# Mutating a nanobody against a Parabacteroides cyclophilin-like fold protein

The target is a cyclophilin-like fold protein from Parabacteroides, possibly a single domain of it: MKHLMALCVLTTIFSLASCGKDDVNATEPVVDTAHRLAIVIGSQTITATLYDNPTSRDFISRLPLTVDLNDYGGTEKVFTPSPELTTDNSPSGMNPQAGDIALFAPWGNIVIYYRNGTSSGSLIPIGRIENGINALNISGTILNVRFELTSVEP

The starting nanobody, numbered sequentially along its chain: DVQLVESGGGSVQAGGSLRLSCAASGKTLSTYAMGWFRQAPGKEREGVAAGKLSRGKMYYADSVKGRFTVSLDNAENTVYLQMNSLKPEDTALYYCAAAPITGPLGSNPEDLAYWGQGTQVTVSS

A model of the two together, with the target as the first chain:
């Protein structure tokens, strides 16, 4: 079974909930796991949950990273992964809210919203901040921000 | 600085085709982020296509996907917008815009640094 075992199960919270109950044998447990992200800024830590899609998995494969976060428009902190993340076969389109993490496909940059943004069909959802968002509410560029996976705990 | 000049606009019947040109002076567009935009009378300006020219992949608005195509001629330092199967709803003033990929870019394609003056496209029914 191609990707349907590992990847489909992880994303069963999206459209096809039918994947969860019928195809998995009754004797095998279905384990939903999500990757957790830590964004470390000095002594502060932001925690986030990463979604399961090809772009998010590409991002995860690059971790850990240390980058500078530039400010955009007083609503977003941004950086561009190098090489750029894949956009193939990922969902696109969202109405970004404070706490959302996305890829803006045309420019290839990761955008982290600390205030609500503008709806766009070109945003690929990556994840969502669970705690610590206020660490991003500072003006200008934030230097030496570390992105790293934490333990995978549902 | 880079200067952008659009051309190729005009009048065409519904179902027809036009090719717009965005000629750049001074800088090589292949190292730029760029977009095509349009503004119909009484409407807000909207993105039509956007992307990095070096990647060779452009992202299109749903309303034009499959009908419009962006291409780059490196020798002429000119970006084209090929518009096929034109509809009256495509009537607008069309702009090209660009910015260096080394500058700060967010999630709003209209925040590009350099803009052309626009070229009018009119599609009659």
């Amino acid at each position: 079974m191609k990707h349907l075992m590992a990847l489909c199960v992880l994303t069963t919270i999206f459209s096809l909930a039918s994947c969860g109950k019928d195809d998995v044998n009754a004797t095998e447990p279905v384990v939903d796991t999500a990757h957790r992200l830590a964004i470390v800024i000095g002594s502060q830590t932001i925690t986030a949950t990463l979604y399961d899609n090809p772009t998010s998995r590409d991002f995860i494969s690059r971790l850990p990273l240390t980058v500078d976060l530039n400010d955009y428009g007083g609503t977003e902190k941004v950086f561009t992964p190098s090489p750029e993340l894949t956009t193939d076969n990922s969902p696109s389109g969202m109405n970004p809210q404070a706490g959302d993490i996305a890829l803006f496909a045309p420019w290839g940059n990761i955008v982290i919203y600390y205030r609500n943004g503008t709806s766009s069909g070109s945003l690929i959802p990556i994840g969502r901040i669970e705690n610590g968002i206020n660490a991003l509410n500072i003006s200008g560029t934030i230097l030496n921000v570390r992105f790293e996976l934490t333990s995978v705990e549902p | 600085d880079v200067q952008l000049v659009e051309s190729g606009g005009g009048s065409v019947q519904a179902g027809g085709s036009l090719r717009l040109s965005c000629a750049a002076s001074g800088k090589t567009l292949s190292t730029y982020a760029m977009g095509w935009f349009r503004q119909a009378p009484g409407k807000e300006r909207e993105g039509v296509a956007a992307g990095k020219l070096s990647r060779g992949k452009m992202y299109y608005a749903d309303s034009v996907k499959g009908r419009f195509t962006v291409s780059l001629d490196n020798a002429e330092n000119t970006v084209y917008l090929q518009m096929n199967s034109l509809k009256p709803e495509d009537t607008a003033l069309y702009y090209c815009a660009a910015a260096p990929i080394t500058g700060p870019l967010g999630s709003n394609p209209e925040d590009l640094a350099y803009w052309g003056q626009g070229t009018q496209v009119t599609v009659s029914s």

All structures and binding effects here are computed rather than measured.

## Y59D+G106R+L112I

Set against the starting design, this variant is predicted to bind far more weakly. In CDR2, Y59 hydrogen-bonds to target T87 and lies against A105 and P106. In CDR3, the G106 backbone bonds to target N109, and L112 leans on target W107. The variant cannot be placed reliably, and any of the three mutations could be responsible. The starting design remains the incumbent.

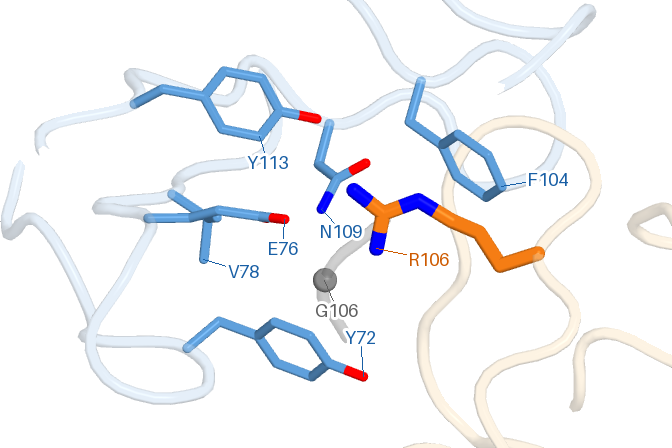
G106R overlaid on the earlier pose near target E76, F104 and N109, with the old side chain gray, the new one orange and target residues blue. Dashes in these pictures mark polar contacts in a single prediction; some don't hold up in repeat predictions, and the text doesn't count them.

## P109E

Comparing P109E with the incumbent gives better predicted binding. The CDR3 proline rests against target F104, whereas the glutamate only grazes F104, P106, W107 and S122. These contacts do not explain the gain, though removing proline's backbone constraint might help the loop settle. P109E is carried forward.

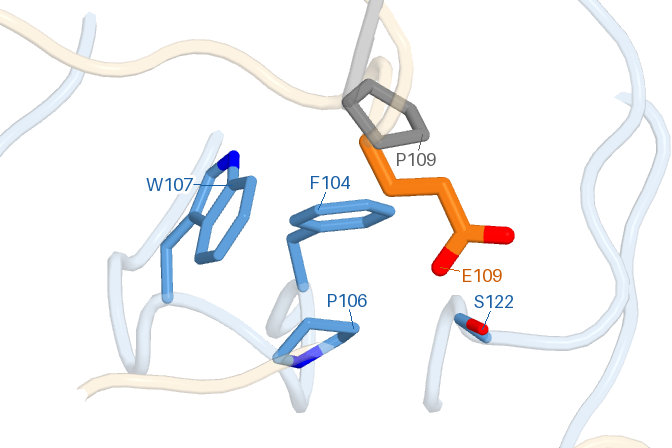
P109E with target F104, P106, W107 and S122.

## K57E+L112V

Introduced into the incumbent, K57E+L112V produces a large predicted loss of binding. K57 in CDR2 hydrogen-bonds to target T87 and forms a salt bridge with D88, so a glutamate would bring like charges together. Valine also offers less reach toward target W107 than L112 does. Either could explain why no convincing complex emerges, and both are dropped.

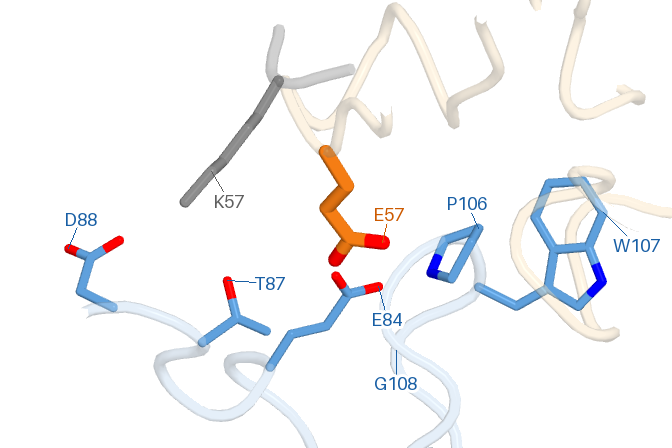
K57E overlaid on the earlier pose near target T87 and D88.

## K52V+P104I

Bearing K52V+P104I, the binder is expected to bind more strongly. In CDR2, valine keeps the lysine's contact with target W107 but gives up its salt bridge to E84 and its hydrogen bond to the W107 backbone. Binder R55 now bonds to that backbone, losing its own E84 bridge, and binder S107 gains a backbone bond to target E76.

In CDR3, isoleucine extends the proline's contact with target N70 to include Y72. Better nonpolar packing may outweigh the lost charge pairs, although the two contributions cannot be separated. Both mutations join the incumbent.

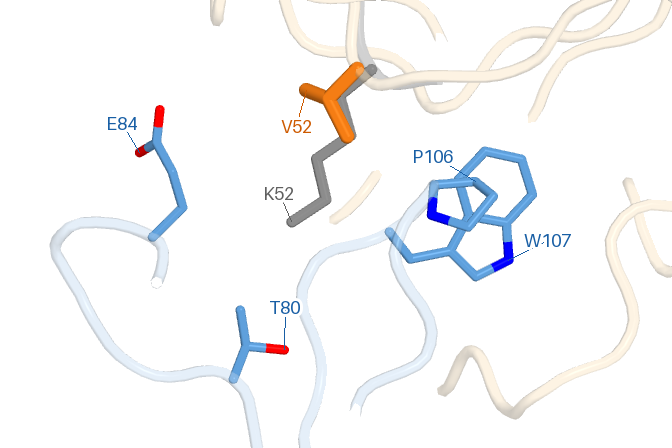
K52V with target T80, E84, P106 and W107.

## S107G

Against the incumbent, the S107G variant shows far inferior predicted binding. This CDR3 serine hydrogen-bonds to target E76 and Y113, touches F104 and also binds E76 through its backbone. Glycine removes the hydroxyl and loosens the chain, and the model finds no dependable binding mode. With the loop as it stands, the serine appears to be an anchor, and it stays.

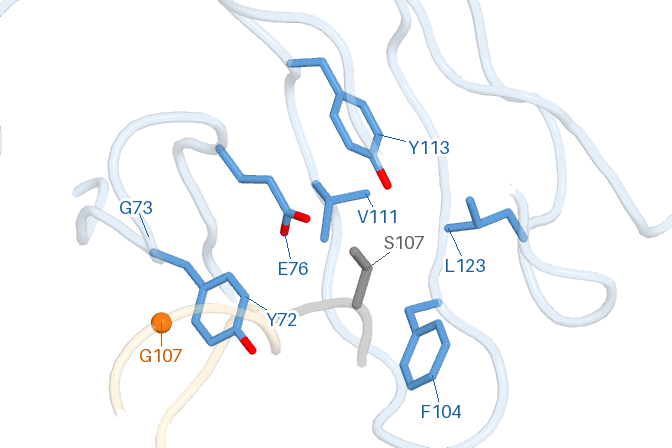
S107G overlaid on the earlier pose near target E76, F104 and Y113.

## V52K+N108D+E109M

The prediction for this combination is much worse than for the incumbent. Binder V52 contacts target W107, E109 by now lies against F104 and W107, and N108 just brushes those two and Y72. No trustworthy pose survives the changes. Lysine at 52 was accommodated in earlier designs, which casts some suspicion on the two CDR3 mutations, but neither is isolated. None is kept.

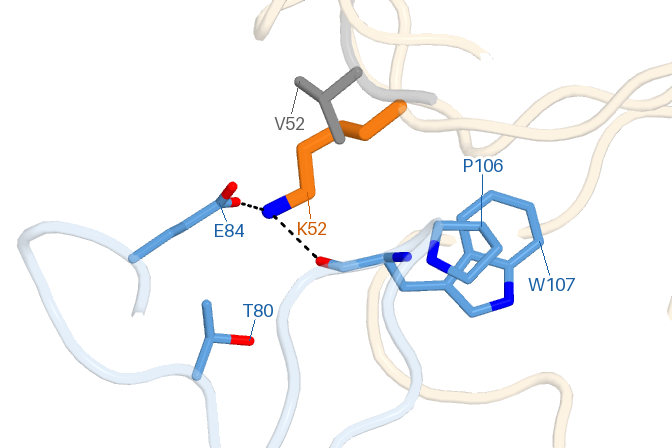
V52K with target T80, E84, P106 and W107.

## S107G+D111Y+A113D

Added to the incumbent, these CDR3 mutations produce a large gain in modelled binding. G107 retains only the backbone bond to target E76. At 111, aspartate touches and hydrogen-bonds to target Y72; tyrosine keeps the packing and bonds to T118 instead. Binder residue 113 makes no persistent contact before or after.

Elsewhere in the binder, R55 recovers its salt bridge with target E84, G106 gains a backbone bond to W107, and N108 bonds to the S119 backbone, while E109 comes off F104. Since S107G alone was strongly disfavored, its effect evidently depends on its neighbors. Perhaps an aromatic anchor at 111 lets a more flexible loop reseat itself. All three are carried forward.

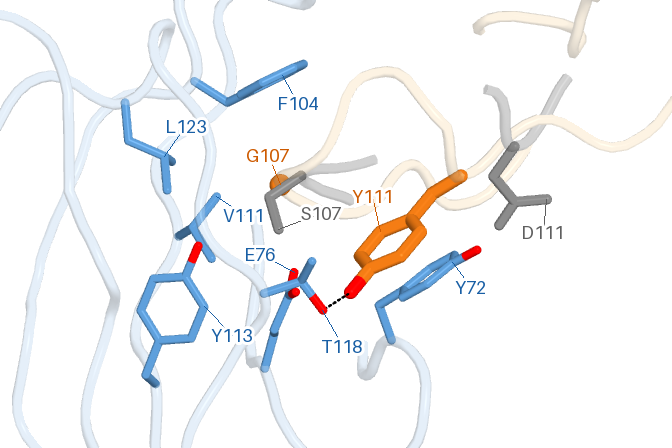
S107G and D111Y with target Y72, E76, F104, Y113 and T118.

## K57I

With K57I, the binder is predicted to hold the target far less strongly. Isoleucine can supply neither the hydrogen bond to target T87 nor the salt bridge to D88, and the pose becomes uncertain. This single mutation suggests that the lysine's charged tip matters in itself, beyond any repulsion in the earlier K57E variant. K57 stays.

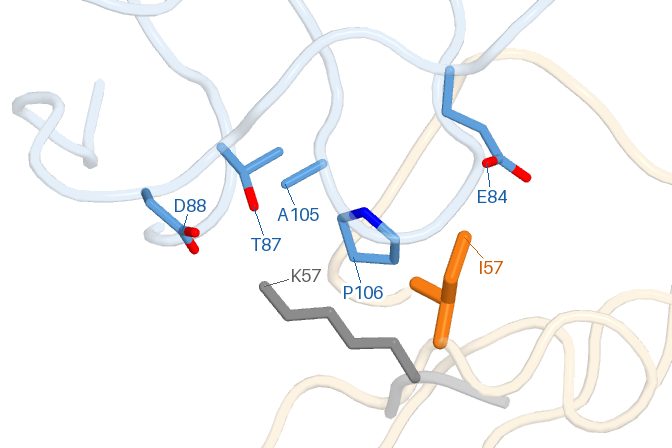
K57I overlaid on the earlier pose near target T87 and D88.

## M34V+Y59T+L105F

Set beside the incumbent, this variant has far poorer computed binding. M34 in CDR1 only skims target W107, but Y59 bonds to T87 and covers T87, A105 and P106. L105 in CDR3 sits against target W107, with a backbone bond to N109. Threonine may be too short and phenylalanine too bulky, though without a credible complex that is conjecture. The incumbent stands.

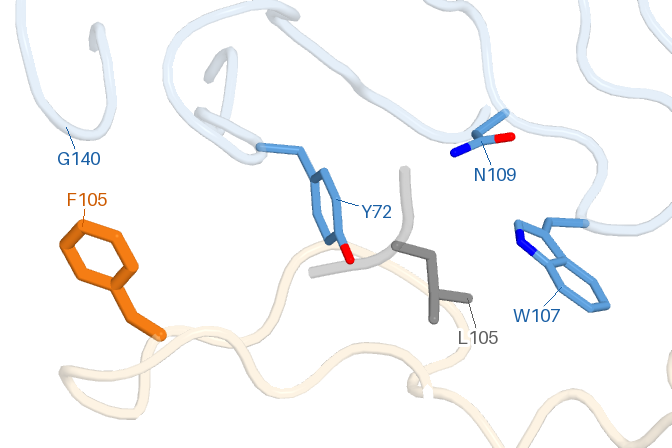
L105F overlaid on the earlier pose near target Y72, W107 and N109.

## G106P+G107D

For G106P+G107D, the predicted verdict is much worse. These CDR3 glycines bind through their backbones, G106 to target W107 and N109, and G107 to E76. Proline removes an amide hydrogen and restricts the turn, while aspartate would put an acid near E76. Either might account for the lack of a well-defined pose, and both glycines remain.

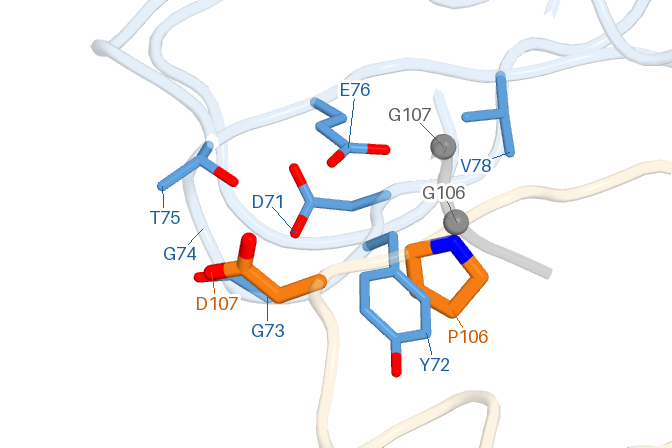
G106P and G107D overlaid on the earlier pose near target Y72, E76 and V78.

## M34V+N108Q

Placed in the incumbent, M34V+N108Q produces a predicted loss of binding. Valine skims target W107 just as methionine does. Glutamine preserves the asparagine's hydrogen bond to the target S119 backbone but loses its packing against T118, while binder E109 returns to F104. The longer amide may fit less snugly, though a cost from M34V cannot be excluded. Neither is kept.

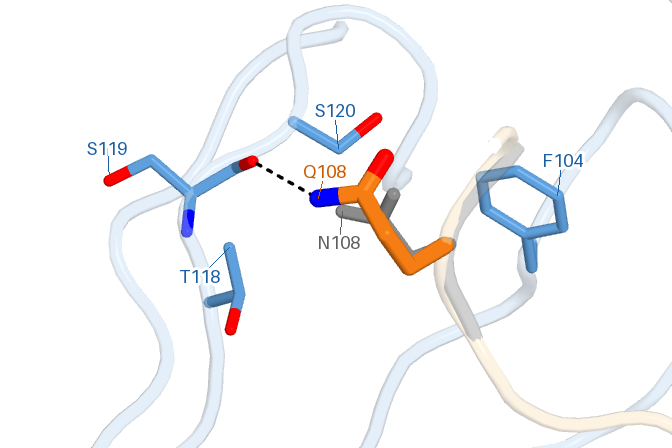
N108Q with target F104, T118, S119 and S120.

## A33S+G51L+N108E

Carrying these mutations, the binder is expected to bind much more weakly and has no reliable placement. A33 in CDR1 meets target W107, and G51 in CDR2 lightly contacts P106 and W107. Serine adds polarity beside the indole, and leucine adds bulk. Glutamate at 108 lacks the amide donor that probably serves the target S119 backbone. The blame cannot be apportioned, and the incumbent is unchanged.

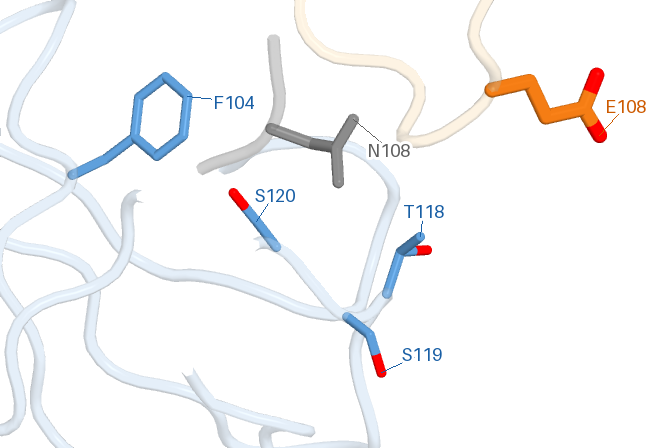
N108E overlaid on the earlier pose near target T118 and S119.

## G51D+Y59L+Y111K

Judged against the incumbent, this variant is far inferior in predicted binding. It removes two binder tyrosines that both pack and hydrogen-bond, Y59 at target T87, A105 and P106, and Y111 at Y72 and T118. It also puts a charge at 51, near target P106 and W107. Any of these could explain why the model cannot position the binder, and all are discarded.

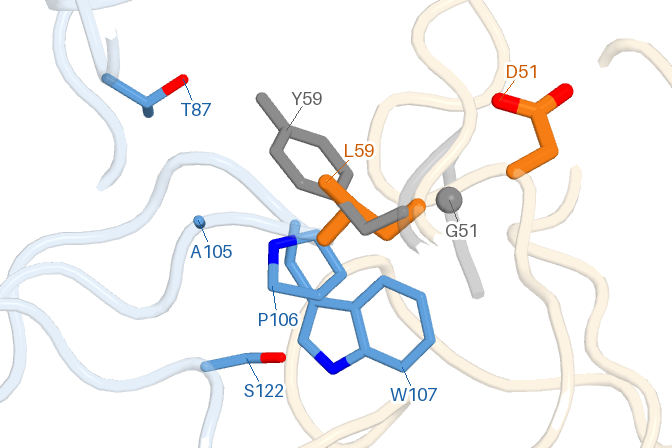
Y59L and G51D overlaid on the earlier pose near target T87, A105, P106 and W107.

## G51N+V52L+I104L

This comparison with the incumbent comes out far worse in predicted binding, and the binder adopts a different pose. L52 reaches target E84 as well as W107, but N51 loses the glycine's light contacts, and L104 loses the isoleucine's hold on target N70 and Y72. Even conservative changes of shape may disturb this fit, unless the side chain at 51 is the cause. None is retained.

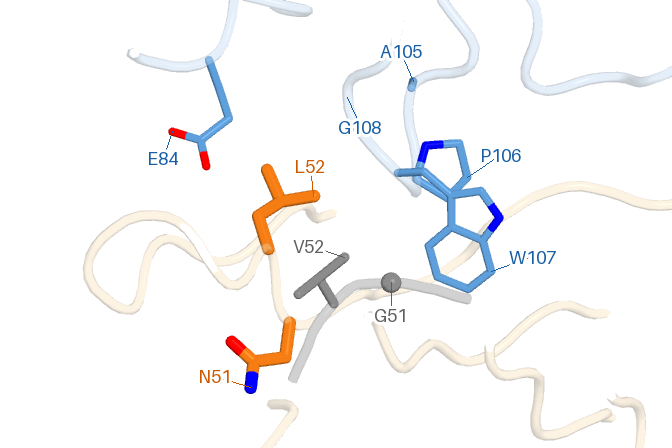
V52L and G51N with target E84, P106 and W107.

## G106R+G107I+N108T

Introduced into the incumbent, this CDR3 trio produces a large computed loss of binding, with no dependable pose. The stretch normally hydrogen-bonds to target W107, N109, E76 and S119. Two large side chains replacing glycines could crowd the close backbone approach, and threonine may not reach S119. The incumbent is kept.

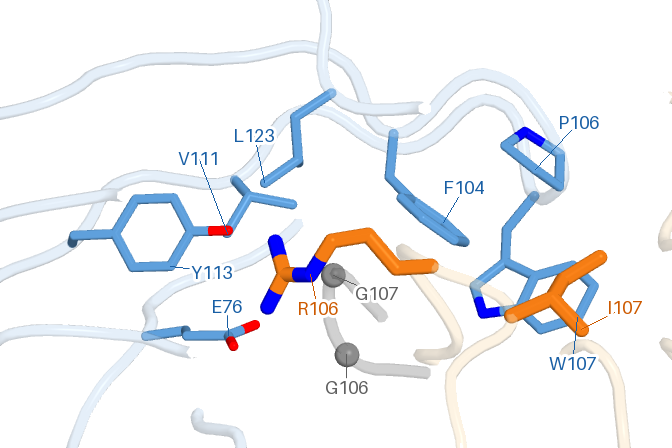
G106R and G107I overlaid on the earlier pose near target E76, F104, W107 and Y113.

## What the target asks of a binder

The best design carries K52V+P104I+S107G+P109E+D111Y+A113D. It has a confidently modelled interface and is predicted to bind far better than the start.

Its sequence is: DVQLVESGGGSVQAGGSLRLSCAASGKTLSTYAMGWFRQAPGKEREGVAAGVLSRGKMYYADSVKGRFTVSLDNAENTVYLQMNSLKPEDTALYYCAAAPITGILGGNEEYLDYWGQGTQVTVSS

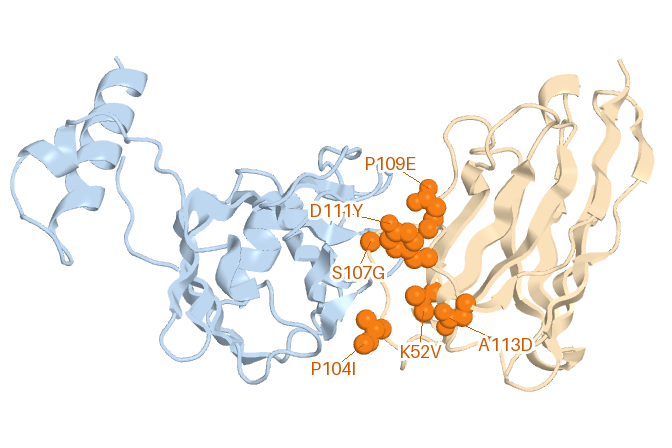
The final complex, with the target pale blue, the binder pale orange and side chains that differ from the start as orange spheres.

The predictions favor surrounding target W107 with small or aliphatic side chains, here binder A33, A50, V52, L105 and L112. The target's acidic E84 and D88 suit the positive charges of R55 and K57, with the clearest evidence for K57. Binder Y59 supplies a ring against target A105 and P106 and a hydrogen bond to T87.

In CDR3, the models favor I104 against target N70 and Y72, and Y111 spanning Y72 and T118. Between them, binder residues 105 to 107 offer backbone bonds to target W107, N109 and E76. Short, polar N108 reaches the target S119 backbone, and E109, preferred over proline, ends up bonded to S120.

The predictions argue against removing the charge at 57 or introducing glycine at 107 without its accompanying mutations. They also disfavor replacing Y59 or N108 and adding side chains at 51 or 106, although those changes were only tested in combination.